# A nanobody against the bacterial ribosomal protein bS18, one change at a time

The target is bS18, a bacterial protein of the small ribosomal subunit. The sequence used here may be only one domain of it.

Target sequence: MRRKQRKRAKPPVDLRFDYKEPESFRSYITEHGKIIPRRVTGLNTFQQRQLTTAVKQARVLAFLPFTTKHISRGEV

The site is mostly the face of a helix running from R49 to L61, with polar residues (T52, T53, Q57) beside greasy ones (V60, L61). Basic residues R49 and K56 add positive charge. Next to the helix, loop residues Y19, K20, A62 and F63 form an edge that is part aromatic, part charged and part greasy.

The binder is a nanobody, a single antibody domain that usually grips its target with three loops: CDR1, CDR2 and CDR3.

Starting binder: QVQLVESGGGVVQAGGSLRLSCAASGSIDRILLAAWYRQAPGNVRRLVAAIVPSDGFANYEDSVRGRFTISRDNAENTVSLQMNSLKPEDTAIYYCNVLSLDLDSLDQEDSWGQGTQVTVSS

Modelled complex:
């Protein structure tokens, strides 16, 4: 149990994600590049699926690094 | 279920060209992301090229940039890799990878082909 529970601001219902603009979804991924679970993000199921798609696209198209261990050690 | 059929591999002289194709079939409504990876003996599988079919944006590994072109065939769910100015270092098993969306279930599926051998002789 975390010592202090932080409630995220509710995302707008019309929030959408663009894989070419990683700033649009950076707050929905961890510092290690993992996708934050829906129960924490407050996104609806459609938004969470779109987030997953955008992150996967951004990783492969080099707009967002893979996990820190995988990329920072010179592996591709 | 999505099935991928790769074709176009083979043996070619250095400086030559090959065109790989990856045809996706099965329960697939949309390709969200397509990529080619390659694996040389003793090495890890590495990204070669990727494309987002909806907008045509593509990216390439540095060693193939300017020589290889990934493209989407409008006719069907087919993704191609045109490989020009081939070098012996390009010798590898090439794998097609597709992220697809089933509009009925809204599930995404990450699918891999079985690989096609490309051998570039000097």
């Amino acid at each position: 149990m975390r010592r202090k529970q932080r409630k995220r601001a509710k995302p707008p219902v019309d929030l959408r994600f663009d894989y070419k603009e990683p700033e649009s979804f950076r707050s929905y991924i961890t510092e290690h590049g993992k996708i934050i679970p829906r129960r924490v993000t407050g996104l609806n199921t459609f938004q969470q699926r779109q987030l997953t798609t955008a992150v996967k696209q951004a990783r492969v198209l080099a707009f967002l690094p893979f996990t820190t261990k995988h990329i920072s050690r010179g592996e591709v | 279920q999505v099935q991928l059929v790769e074709s176009g591999g083979g043996v070619v002289q250095a400086g030559g060209s090959l065109r790989l194709s990856c045809a996706a079939s099965g329960s697939i409504d949309r390709i969200l992301l397509a990529a080619w990876y390659r694996q040389a003996p003793g090495n890890v599988r590495r990204l070669v090229a990727a494309i987002v079919p909806s907008d045509g944006f593509a990216n390439y590994e540095d060693s193939v940039r300017g020589r290889f072109t990934i493209s989407r065939d409008n006719a069907e769910n087919t993704v191609s890799l045109q490989m020009n100015s081939l070098k012996p270092e390009d010798t590898a098993i090439y794998y097609c990878n597709v992220l697809s969306l089933d509009l009925d279930s809204l599930d995404q599926e990450d699918s891999w082909g079985q690989g096609t051998q490309v051998t570039v002789s000097s």

Residue numbers simply count along each chain shown. In the starting model, CDR1 places L32 and L33 on the helix around T53, Q57 and V60. CDR2 covers Y19, K20, L61 and F63 with V52, D55, F57 and N59. CDR3 reaches R49, T53 and K56 through L106, Q108 and L99. Everything below, shapes and outcomes alike, comes from computed models of the complex and their interface scores, not from experiments.

Each trial alters the best design so far, called the parent. A change is kept only if the new design is predicted to beat that parent.

Trial 1. The changes are F57Y and N59P, both in CDR2. In the parent, F57 lies against the target's Y19, K20, L61 and F63, while the N59 side chain hydrogen-bonds to the backbone of L61. Together the changes make no clear difference to predicted binding, and the parent stays. Y57 keeps Y19, K20 and L61 but loses F63; P59 cannot replace the hydrogen bond, yet touches L61 and L64. The binder also shifts on the target, so small losses and gains may be offsetting each other.

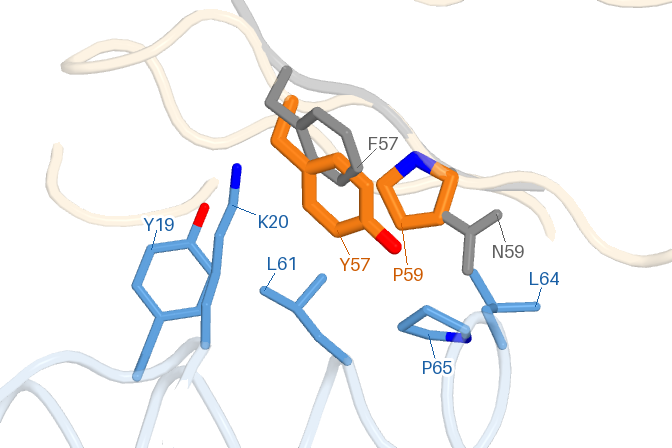
Close-up of F57Y and N59P, with target residues Y19, K20, L61, L64 and P65; the old side chains are gray, the new ones orange and the target's residues blue. The close-ups each come from a single predicted structure, whose polar contacts are dashed; the text follows the consensus of the predictions, so the two can differ.

Trial 2. The change is V52F, in CDR2. V52 is a small greasy residue set among the target's Y19, Q57 and L61. The variant is predicted to bind far worse, and the parent stays. The model does not settle on a trustworthy arrangement, so there are no new contacts to read. Phenylalanine is also greasy but much larger, which suggests that size is the problem.

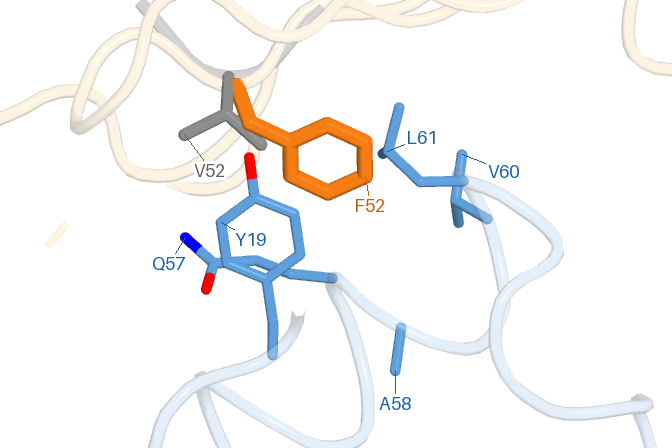
Close-up of V52F, laid onto the earlier design's pose, with target residues Y19, Q57, A58, V60 and L61.

Trial 3. The change is D55N, in CDR2. D55 has two polar partners on the target: a hydrogen bond to Y19 and a salt bridge with K20. The predicted effect is strongly negative, and the parent is kept. Again the modelled pose is too uncertain to interpret. Asparagine is close to aspartate in size but has no charge, so losing the attraction to K20 is a likely reason.

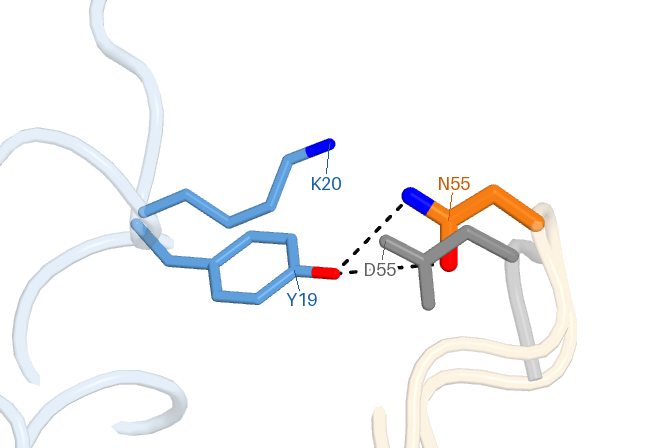
Close-up of D55N, with target residues Y19 and K20.

Trial 4. The changes are L33D in CDR1 and F57I in CDR2. L33 rests on the target's Q57 and V60; F57 covers Y19, K20, L61 and F63. The pair falls far behind in the prediction, leaving the parent in place. No dependable pose emerges, and the two changes are not separated. One plausible contributor is the charge that L33D brings next to greasy V60.

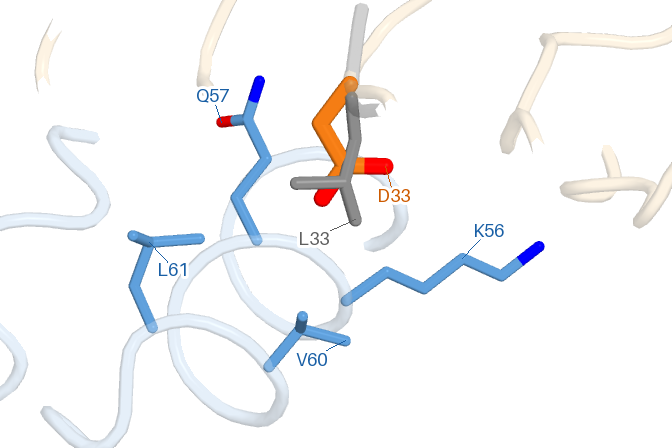
Close-up of L33D, laid onto the earlier design's pose, with target residues K56, Q57, V60 and L61.

Trial 5. The change is L32V, in CDR1. L32 touches the target's T53 with its side chain and hydrogen-bonds to Q57 through its own backbone. The variant comes out level with the parent, which stays. V32 keeps both interactions, as might be expected when one greasy side chain replaces another and the backbone bond does not depend on the side chain. Some contacts elsewhere come and go without a clear net effect.

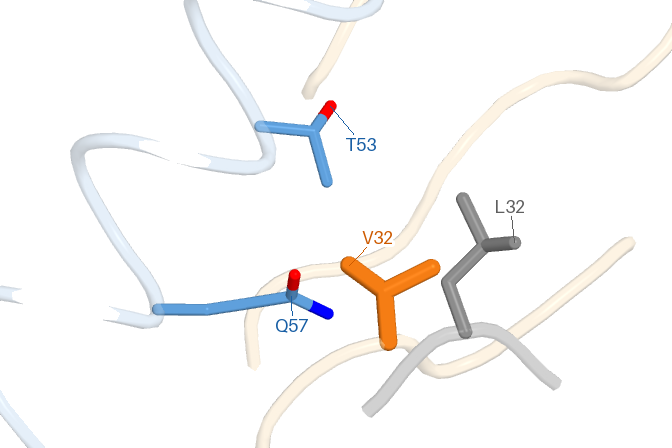
Close-up of L32V, with target residues T53 and Q57.

Trial 6. The change is L106G, in CDR3. L106 lies against the target's R49. Removing the whole side chain leaves predicted binding about where it was, and the parent is retained. G106 only grazes R49. The likely reading is that this leucine's side chain contributes little, which is plausible for a greasy group beside a charged one.

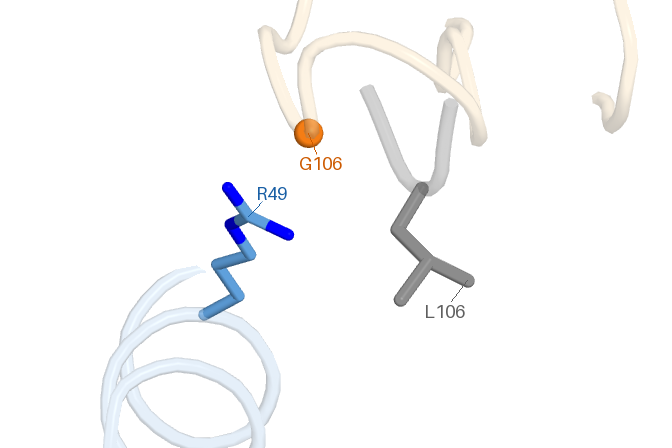
Close-up of L106G, with target residue R49.

Trial 7. The change is D55E, a return to the CDR2 residue that bonds to the target's Y19 and K20. Glutamate keeps the negative charge on a longer side chain. It is predicted to bind worse, though the drop is not as severe as with D55N, and the parent holds. The new pose is not reliable enough to show which contacts survive. The extra length probably fits poorly, so charge alone does not seem to be enough.

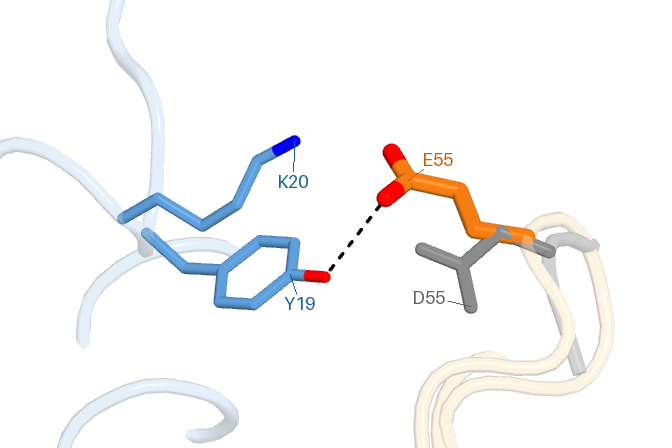
Close-up of D55E, with target residues Y19 and K20.

Trial 8. The changes are L33F in CDR1 and L99T in CDR3. L33 touches the target's Q57 and V60, and L99 touches K56. The double variant shows a large predicted loss, so the parent remains. With no well-defined pose, the contacts cannot explain the result or divide the blame. The bulk of L33F and the smaller, more polar side chain of L99T are both possible causes.

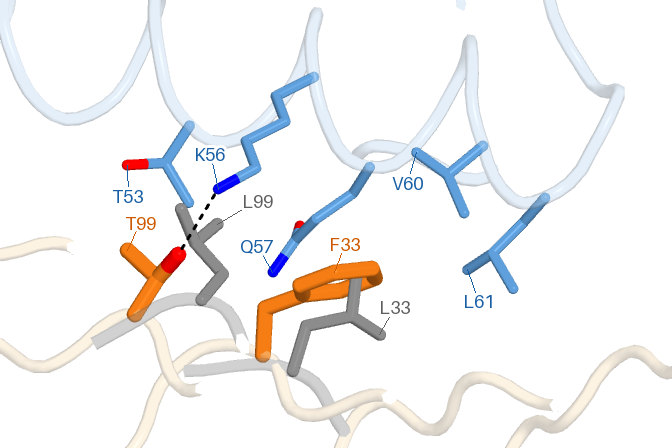
Close-up of L33F and L99T, with target residues T53, K56, Q57, V60 and L61.

Trial 9. The change is D55G, which strips the side chain from the CDR2 position facing the target's Y19 and K20. The prediction puts it far behind, and the parent stays. The model offers no firm pose. Glycine has neither the charge for K20 nor any side chain to bond with Y19, so a heavy loss fits the pattern at this position.

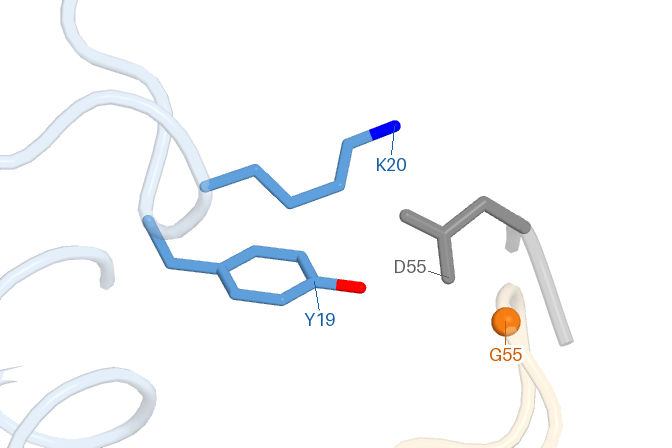
Close-up of D55G, with target residues Y19 and K20.

Trial 10. The change is N59A, in CDR2. This removes the side chain that hydrogen-bonds to the backbone of the target's L61. The predicted effect is close to neutral, and the parent is kept. A59 makes only slight contact with L61, and V52 loses its contacts with Q57 and L61. The hydrogen bond therefore seems to be worth little overall, perhaps because polar groups can bond to water instead.

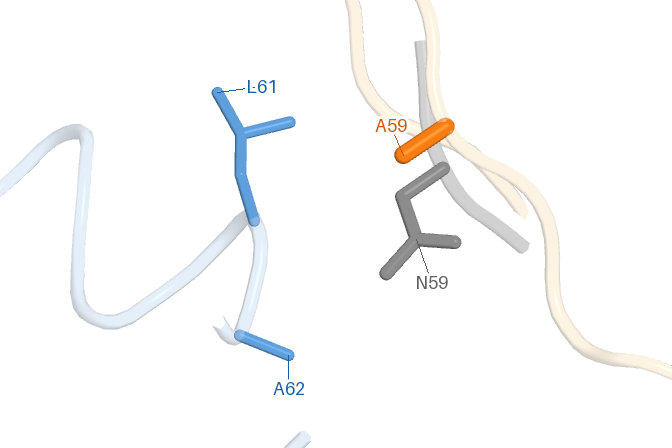
Close-up of N59A, with target residues L61 and A62.

Trial 11. The change is F57V, in CDR2. F57 spreads over the target's Y19, K20, L61 and F63, and valine is much smaller. The variant is predicted to bind better, so V57 is carried forward in a new parent. V57 touches only L61, while N59 gains a hydrogen bond to the backbone of V60. Fewer contacts at position 57 do not by themselves explain a gain; a compact greasy residue may simply suit L61 well enough.

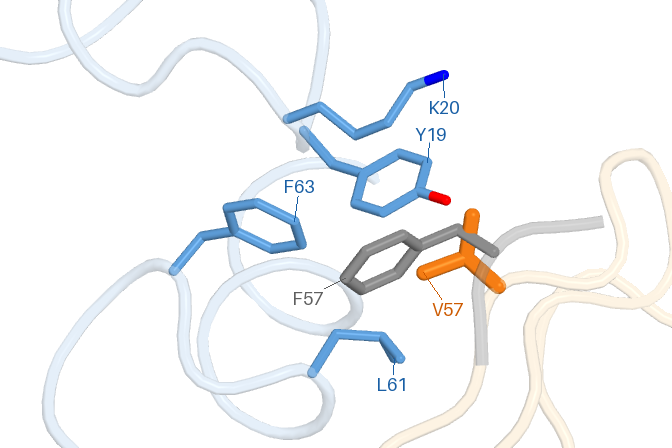
Close-up of F57V, with target residues Y19, K20, L61 and F63.

Trial 12. The change is Q108L, in CDR3, made on the parent with V57. Q108 hydrogen-bonds to the target's T53. Leucine gives that bond up, yet the design comes out ahead in the prediction and becomes the parent, now with V57 and L108. L108 rests against T52. A plausible reason is that a greasy side chain loses less than a polar one when it is buried away from water.

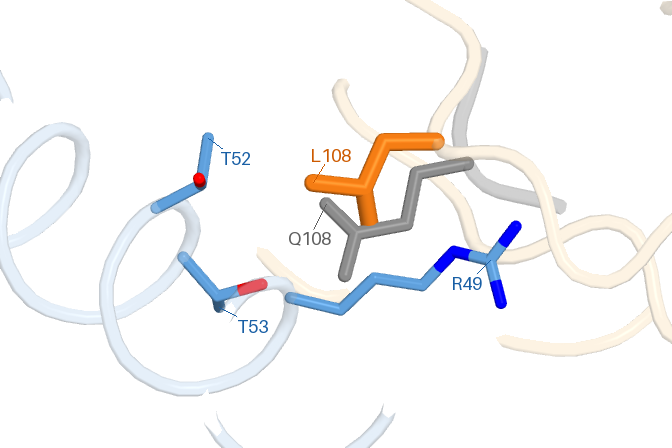
Close-up of Q108L, with target residues R49, T52 and T53.

Trial 13. The change is V52Y, in CDR2. V52 still sits among the target's Y19, Q57 and L61. A large predicted loss follows, and the parent is unchanged. The pose is again too doubtful for its contacts to be read. Tyrosine, like phenylalanine in trial 2, is far bulkier than valine, which supports the idea that space is limited here.

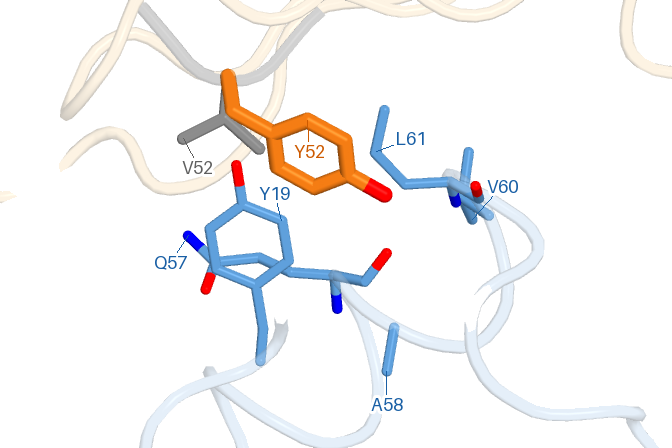
Close-up of V52Y, laid onto the earlier design's pose, with target residues Y19, Q57, A58, V60 and L61.

Trial 14. The changes are A50W in CDR2 and D107Q in CDR3. In the parent, A50 is a small residue against the target's V60, and D107 forms a salt bridge with R49. Together the changes are predicted to weaken binding greatly, and the parent stays. No convincing pose is found, and the trial cannot separate the two. Tryptophan adds a lot of bulk, while glutamine removes a charge that suits R49; either could matter.

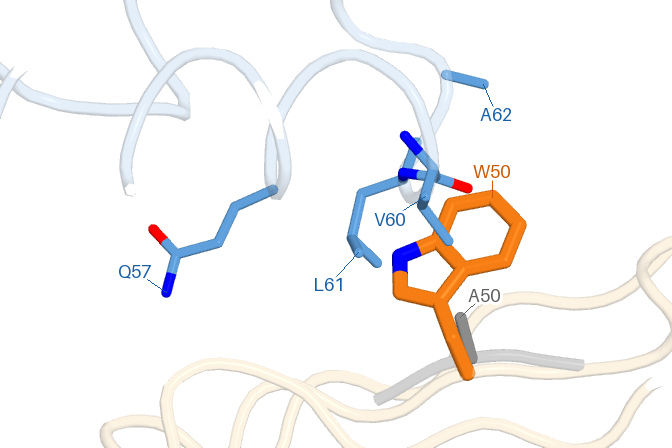
Close-up of A50W, laid onto the earlier design's pose, with target residues Q57, V60, L61 and A62.

Trial 15. The changes are V57F in CDR2 and D107Y in CDR3. V57 touches the target's L61, and D107 pairs with R49. The result is a predicted loss, and the parent stands. F57 regains contact with K20 and F63 as well as L61, but Y107 finds no lasting partner on the target. Losing the salt bridge is a likely contributor, though the return of phenylalanine may also count.

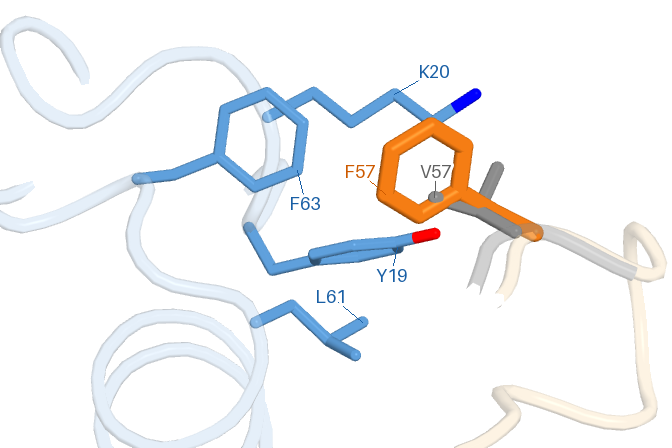
Close-up of V57F, with target residues Y19, K20, L61 and F63.

Trial 16. The changes are A58T in CDR2 and L103R in CDR3. A58 just brushes the target's L61, and L103 has no steady contact with the target. The pair is predicted to bind better, so T58 and R103 join V57 and L108 in the new parent. The contacts do not explain why: T58 touches L61 as lightly as before, R103 still has no steady partner, and A50 loses V60. The gain belongs to the pair, not to either change alone.

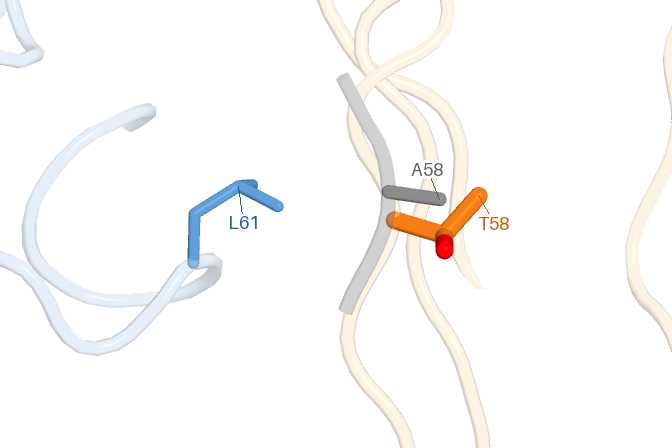
Close-up of A58T, with target residue L61.

Trial 17. The changes are D55N in CDR2 and L106Q in CDR3. D55 holds the target's Y19 and K20, while L106 hydrogen-bonds to R49 through its backbone. The double variant lands far behind in the prediction, and the parent is kept. Q106 retains the backbone bond. N55 still hydrogen-bonds to Y19 but no longer engages K20. The missing charge is the likelier cause, since D55N alone also did badly in trial 3.

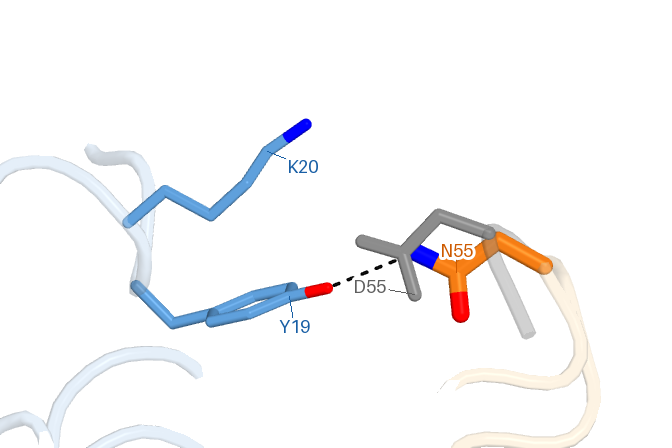
Close-up of D55N, with target residues Y19 and K20.

Trial 18. The changes are L33A in CDR1 and L101M in CDR3. L33 sits on the target's Q57 and V60, and L101 only skims R49. Predicted binding is essentially unchanged, and the parent stays. A33 still reaches Q57 and V60, while M101 has no steady contact. Several contacts around them rearrange, including new hydrogen bonds from Y37 to the backbone of R59 and V60, so the even result may hide gains and losses.

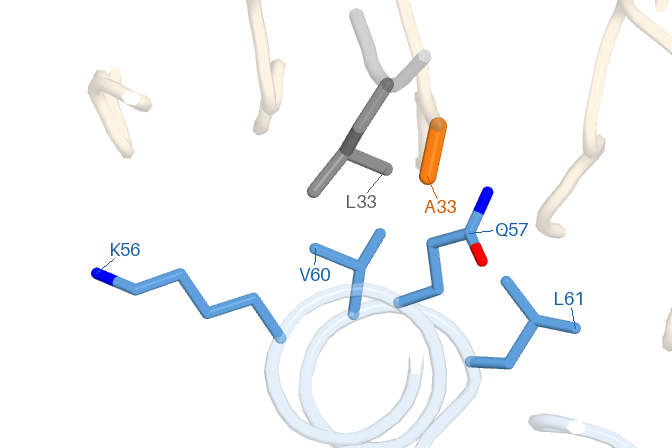
Close-up of L33A, with target residues K56, Q57, V60 and L61.

The best design overall is the one from trial 16, which carries F57V, A58T, L103R and Q108L.

Final binder: QVQLVESGGGVVQAGGSLRLSCAASGSIDRILLAAWYRQAPGNVRRLVAAIVPSDGVTNYEDSVRGRFTISRDNAENTVSLQMNSLKPEDTAIYYCNVLSLDRDSLDLEDSWGQGTQVTVSS

It is predicted to bind far better than the starting design, and its modelled interface is a confident one. D55 still holds Y19 and K20, and V52 still sits among Y19, Q57 and L61. L108 now touches both R49 and T52. Contacts absent from the starting interface include a salt bridge from D110 to K56, and Y37 and W112 resting against V76.

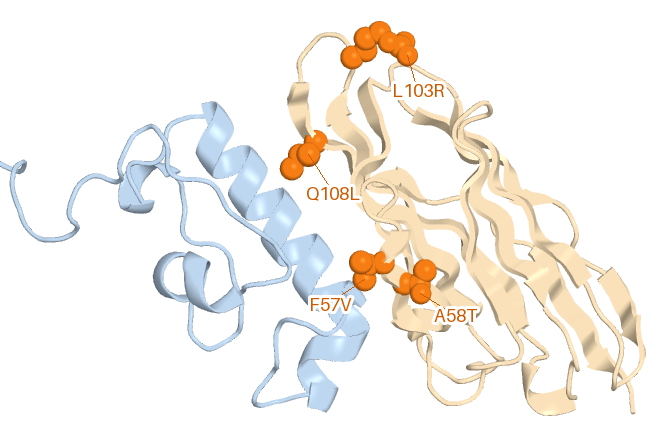
The whole final complex, with the target in pale blue, the binder in pale orange and the side chains that differ from the start as orange spheres.

What does this target want from a binder? The predictions favor an aspartate at position 55 above all. It faces Y19 and K20, and neither the uncharged asparagine, the longer glutamate nor the bare glycine replaces it. They also favor a small greasy residue at position 52, where both aromatic replacements are predicted to do badly.

At position 57, next to L61, compact valine is favored over phenylalanine. The other trials there came with second changes, so they say less. At position 108, near T52 and R49, greasy leucine is favored over glutamine, even at the cost of a hydrogen bond.

Position 33, over Q57 and V60, seems to suit a greasy residue of modest size. Alanine is tolerated there, while aspartate and phenylalanine appear only in failing pairs. Keeping a small residue at 50 and an acid at 107 to face R49 looks prudent, but neither was tested alone.

Other positions are more forgiving. Valine serves as well as leucine at 32, glycine is tolerated at 106, and the hydrogen bond from N59 appears dispensable. Threonine at 58 and arginine at 103 are favored only as a pair, for reasons the contacts do not show.

What to avoid, on these predictions, is bulk at position 52 and any loss of the short, negatively charged side chain at 55. It is also unwise to judge a change by how much it touches: valine at 57 makes fewer contacts than phenylalanine and is still predicted to be better.